# Redesigning a minibinder for a Bacteroidota FMN-binding protein

The target is an FMN-binding protein from Bacteroidota. Its binding site combines helices bearing basic residues, a short hydrophobic strand, and loops with acidic, aromatic and small side chains.

Target sequence: MPKTLKKRIDKTLKGHFDTELVQMEPIIIPEDLSNKLPESFLTERLFRLINDDNELGYAYVGKAPSLSEYFDFMVIFNRDLMVVHSKVLIYREDYGGEIGSKRWLRQFEGASPGQAFIINHDIMAISGATISVNAMTLAINELLDCFKTLSENNVL

Starting binder, 94 residues: SEYVELAKKLLEIQKKEKEELKKNGINSEEYKKLFEEGLETYEKAIANSTIPVLEEKLYGEYDLLEDAKDDDDEEKIEKAEKIIRVLERVIASQ

Predicted structure:
Amino acid sequence: MPKTLKKRIDKTLKGHFDTELVQMEPIIIPEDLSNKLPESFLTERLFRLINDDNELGYAYVGKAPSLSEYFDFMVIFNRDLMVVHSKVLIYREDYGGEIGSKRWLRQFEGASPGQAFIINHDIMAISGATISVNAMTLAINELLDCFKTLSENNVL
Amino acid sequence: SEYVELAKKLLEIQKKEKEELKKNGINSEEYKKLFEEGLETYEKAIANSTIPVLEEKLYGEYDLLEDAKDDDDEEKIEKAEKIIRVLERVIASQ
Repeated sequence: MPKTLKKRIDKTLKGHFDTELVQMEPIIIPEDLSNKLPESFLTERLFRLINDDNELGYAYVGKAPSLSEYFDFMVIFNRDLMVVHSKVLIYREDYGGEIGSKRWLRQFEGASPGQAFIINHDIMAISGATISVNAMTLAINELLDCFKTLSENNVL
Repeated sequence: SEYVELAKKLLEIQKKEKEELKKNGINSEEYKKLFEEGLETYEKAIANSTIPVLEEKLYGEYDLLEDAKDDDDEEKIEKAEKIIRVLERVIASQ
């Protein structure tokens, strides 16, 4: 894991849980589910969050395209598999950084497995926004669909 | 539309800017000129944006500025501050 990415993950966990003692344990996807999930879930992107042997929930660390680069993002789920936080960890464009706005990202909080967001219906579009807003919304929708599959198969 | 043409122009400038950075480094005068051209293009592209849209862009830039300061990344700090000034100028002109 790149040093900058780890730093941003740790800061995000500390800020949300108000402690530095959150451990991330990789979740291994059973081979019999690999055909039901996007390839992105086959590469250690999903973690169980643990504090002093207490399970806090889950984290997903993903990538999504921007105009000419990609950005890294993190989504935190509670034990009930509800989104409680999201953060753009690394943004690599000069423009379009509004997807990192805490106010805009809050729109995803409360989402549950299988839910899908529709831009301009469920999620405020940001004028001029673009590839990144679409990419983030699609990434969240795919993630929520994957959590539904994982939940139904008792992985989560 | 005019927004779409300006967005395409901005993308082209950003591609040239990244190529220049790789070839000649952060102190290149052409790199700095490309960023300034990008700012001018960006300002035109957002000129007719509504206040709520401009505010979301501004909040996003403040969050990026915080990250840049945490990294002591002087170039990203400078870029974010310049973009913030453009956003504030457009907001004030509404």

All structures and binding effects described here are computed, and none has been measured.

## E17M+K57N

With E17M+K57N, the candidate is predicted to bind far worse than the start, which remains the running best. On helix 3, the binder's K57 forms a salt bridge with target E98 and a hydrogen bond to the backbone of target S127; asparagine keeps neither. Methionine at 17 removes a negative charge near target D94. The lost bonds may contribute, but the two changes cannot be separated.

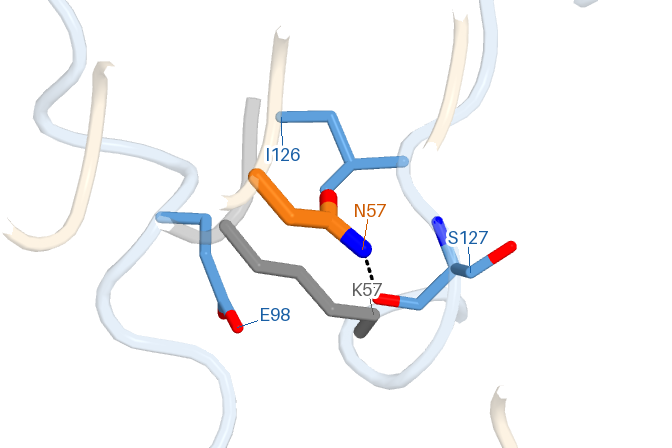
K57N, with the old side chain in gray, the new one in orange, and target E98, I126 and S127 in blue. These views use one predicted model apiece and draw its polar contacts as dashes; the text goes by what most predictions agree on, which may be fewer bonds.

## E61Q

Computed binding goes up with E61Q, making this the running best. The glutamate on helix 3 only grazes target D94, whereas glutamine hydrogen-bonds to its backbone, and binder I83 now rests against it too. A neutral hydrogen-bond donor probably suits this acidic spot better than another acid.

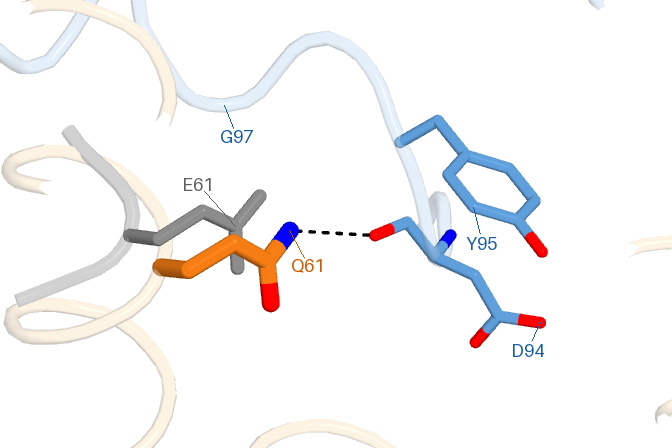
E61Q beside target D94, Y95 and G97.

## Y3F+E56M

Y3F+E56M scores about level with the running best and is dropped. On helix 1, position 3 loses its hydroxyl and its bond to the backbone of target G128. On helix 3, methionine trades polar contacts with target S101 and R103 for packing against W104, which may compensate.

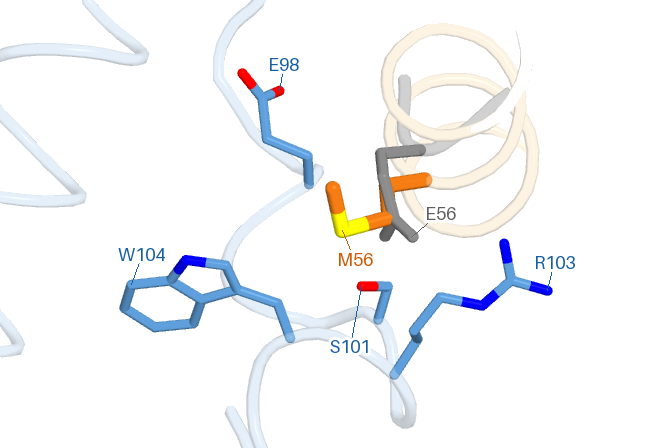
E56M among target E98, S101, R103 and W104.

## L10V+D67E

Predicted binding hardly moves with L10V+D67E, so neither change is kept. The smaller valine still reaches target Y95, and the longer acid still pairs with target R8.

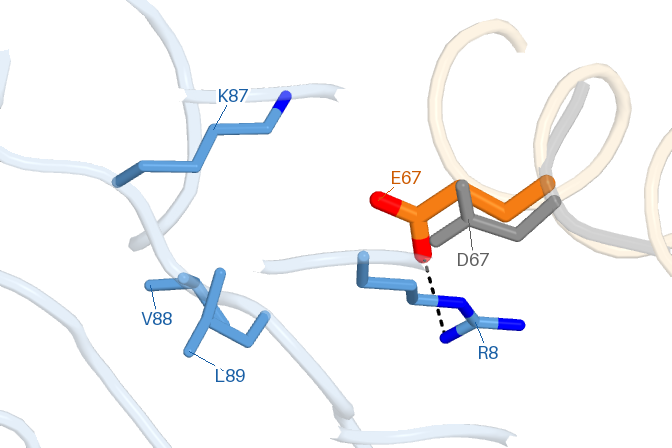
D67E near target R8, K87, V88 and L89.

## V53Y+I83V

The V53Y+I83V candidate is a poorer predicted binder and is set aside. The bulky tyrosine extends to target G128, while binder Y3 loses its hold there. On helix 4, valine keeps contact with target Y95 but loses D94. Either crowding at the loop or thinner packing could be responsible.

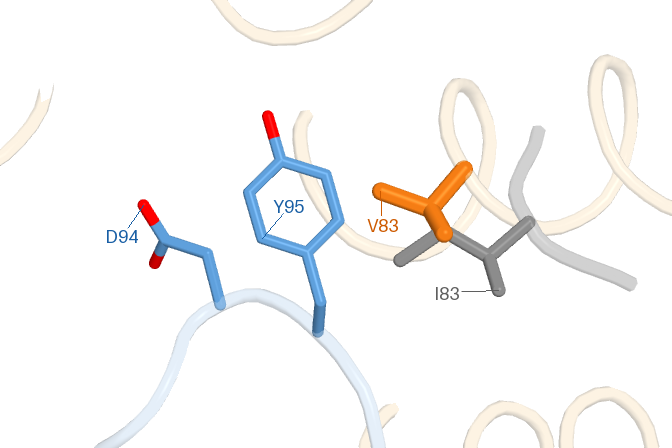
I83V next to target D94 and Y95.

## Y59F+D67Q

Y59F+D67Q scores above the running best and replaces it. Both changes lie on helix 3. Phenylalanine settles against target S101 and R103, where tyrosine has no lasting contact. Glutamine exchanges the salt bridge to target R8 for hydrogen bonds, and also bonds to the backbone of target V88 and Y91. An amide can both donate and accept, which plausibly helps here, though either change could supply the gain.

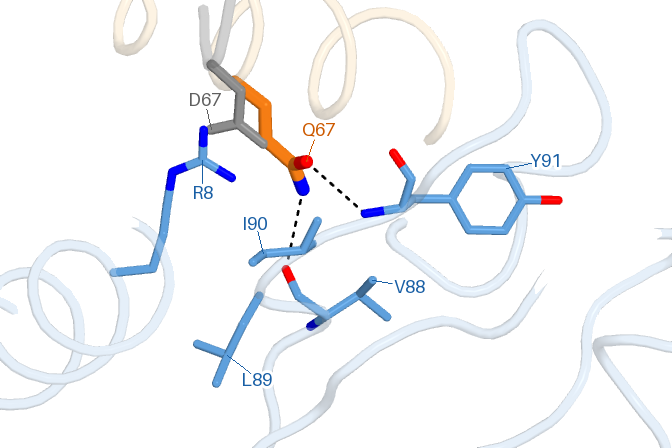
D67Q with target R8 and the stretch from V88 to Y91.

## E17Q

E17Q leaves computed binding essentially unchanged and is not carried forward. It removes the like charge between helix 1 and target D94, but glutamine scarcely reaches that residue. The repulsion therefore seems to cost little.

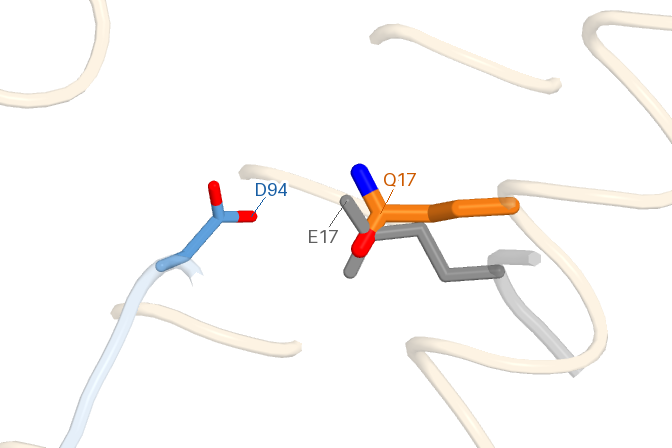
E17Q near target D94.

## Q67I

Computed binding goes down sharply with Q67I, so glutamine stays. Isoleucine lies against target R8 and I90, but the hydrogen bonds to R8, V88 and Y91 vanish. The salt bridge from binder E55 to target R103 also goes. Hydrophobic contact alone apparently cannot replace polar anchoring at this position.

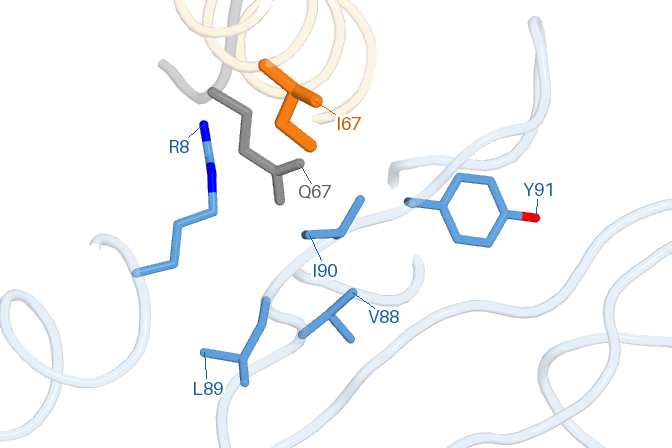
Q67I alongside target R8, V88, I90 and Y91.

## Q67Y

The Q67Y candidate is predicted to bind about as well as the running best, which stands. Tyrosine leans on target R8 and L89 while keeping a hydrogen bond to the V88 backbone. Compared with isoleucine, this suggests that bonding to the target backbone matters more than side-chain size.

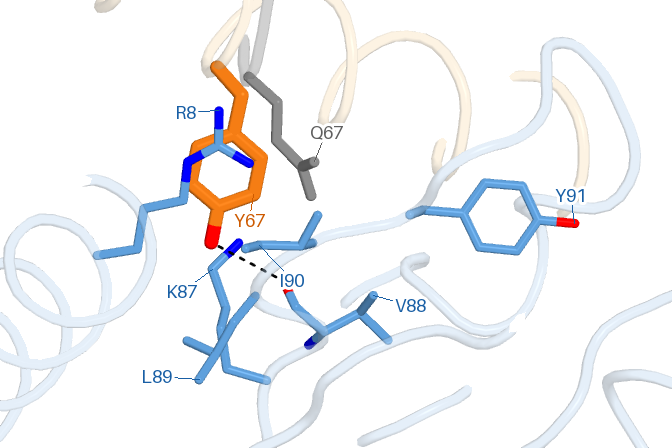
Q67Y amid target R8 and residues K87 through Y91.

## L11F+F35Y

L11F+F35Y makes no clear difference to predicted binding and is left behind. Phenylalanine covers target L67 as leucine does. On helix 2, position 35 goes from brushing target D94 and Y95 to having no stable partner, so there is probably little to lose.

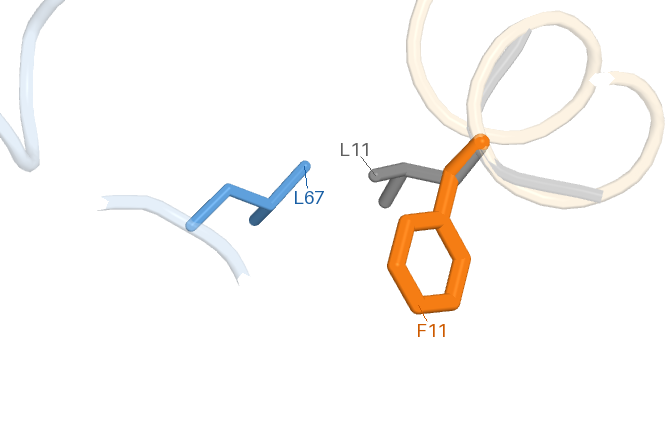
L11F beside target L67.

## K57A+D63F

K57A+D63F gives a better predicted binder and becomes the running best. On helix 3, phenylalanine gives up the aspartate's salt bridge with target K87 and nestles against V88, Y91, G97 and G100. Glycines leave backbone exposed, a surface that can suit a flat ring. Alanine loses the lysine's bonds to target E98 and S127, so these appear dispensable in this setting.

The binder also shifts, bringing its Y3, A7 and L10 onto target A125, I126 and S127, respectively. The gain could come from the ring, the room left by alanine, or the new fit as a whole.

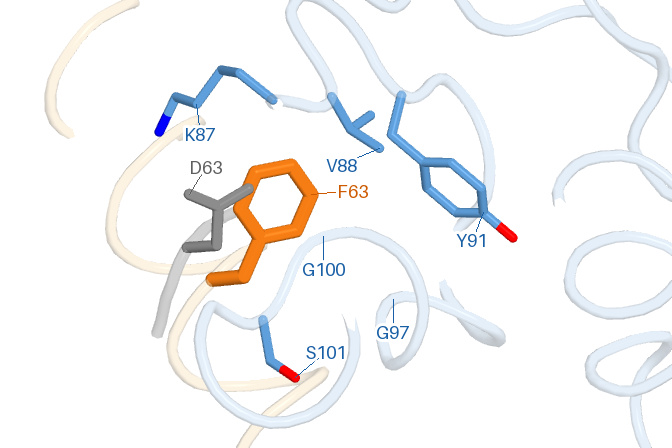
D63F with target K87, V88, Y91, G97 and G100.

## Q14L+F59L

Computed binding holds steady with Q14L+F59L, and the pair is not adopted. On helix 1, L14 retains packing against target L67, Y95 and S127 without the hydrogen bond to the S127 backbone. Binder L59 still meets target R103. Packing may be enough at both positions.

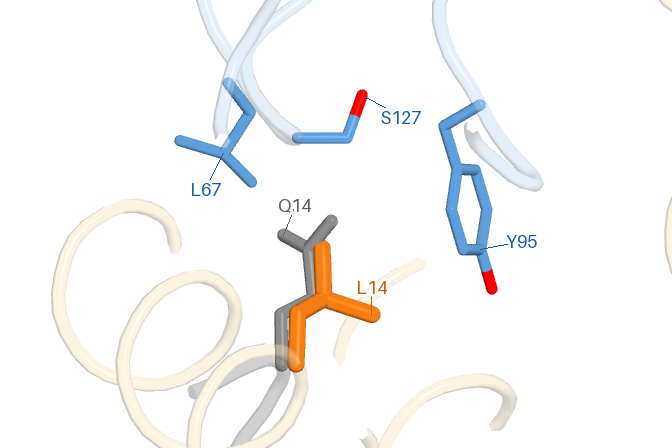
Q14L among target L67, Y95 and S127.

## D71P

D71P roughly ties with the running best in predicted binding, so aspartate remains. Proline, late in helix 3, loses the salt bridge to target R8, and neighboring binder D70 swaps its own bridge to R8 for a backbone hydrogen bond. These charge pairs appear to add little.

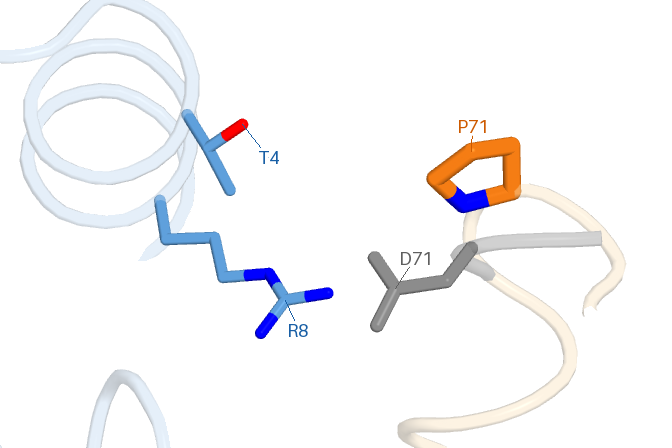
D71P near target T4 and R8.

## Y42F

With Y42F, predicted binding is much the same, and the running best is retained. The helix 2 ring still sits against target Y95 and I126 and adds M124, suggesting that the hydroxyl is optional.

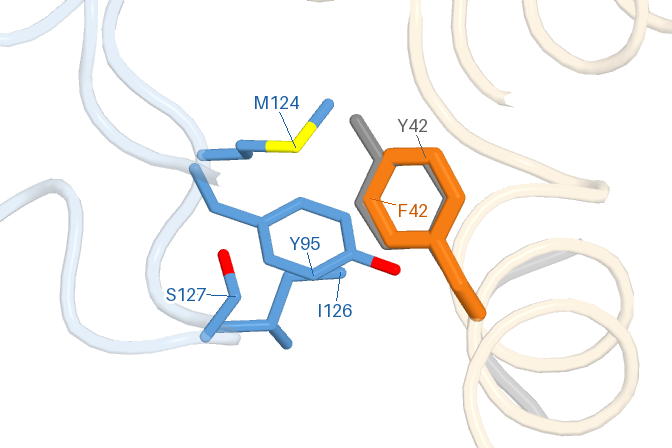
Y42F alongside target Y95, M124, I126 and S127.

## L11N+I83M

L11N+I83M scores below the running best and is discarded. Asparagine hydrogen-bonds to target S127 but gives up leucine's packing there and on target L67. Binder A7 and L10 also lose their contacts with target I126 and S127. Methionine, like valine earlier, keeps target Y95 and loses D94. Lost packing at either position could explain the drop.

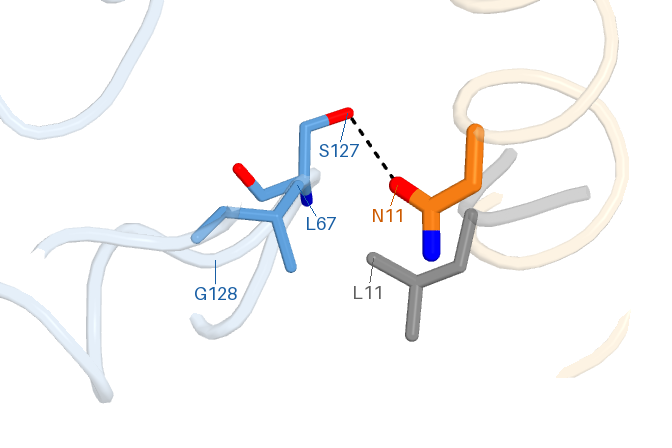
L11N next to target L67, S127 and G128.

## The overall best: K57A+Y59F+E61Q+D63F+D67Q

Final sequence: SEYVELAKKLLEIQKKEKEELKKNGINSEEYKKLFEEGLETYEKAIANSTIPVLEEALFGQYFLLEQAKDDDDEEKIEKAEKIIRVLERVIASQ

This design is predicted to bind far better than the start, and its interface is modelled with confidence. Every retained change lies on helix 3.

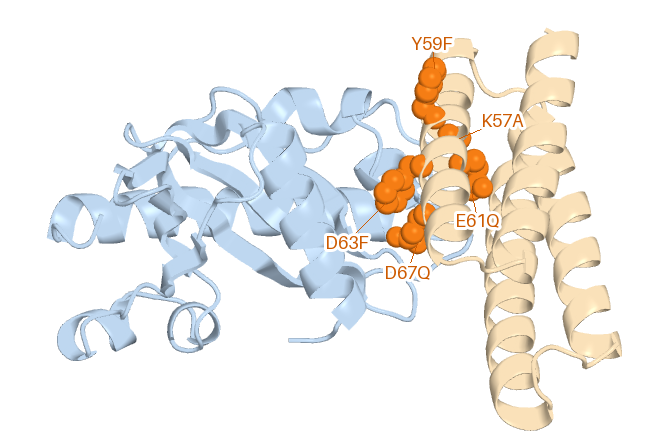
The final complex, with the target in pale blue, the binder in pale orange, and side chains that differ from the start as orange spheres.

## What this target wants from a binder

On helix 3, the predictions favor neutral hydrogen-bonding side chains that reach the target backbone: glutamine at 61 for target D94, and glutamine or tyrosine at 67 for the strand around target V88. They also favor phenylalanine at 63 over target G97 and G100 together with alanine at 57, though these are tested only as a pair. Phenylalanine or leucine at 59 covers target R103.

Elsewhere, the favored designs have a hydrophobic residue at 11 against target L67, an aromatic ring at 42 against target Y95 and I126, and isoleucine at 83 against target D94 and Y95.

The clearest thing to avoid is isoleucine at 67, whose side chain cannot hydrogen-bond. E17M+K57N, V53Y+I83V and L11N+I83M also lower computed binding, although no single change within them can be blamed.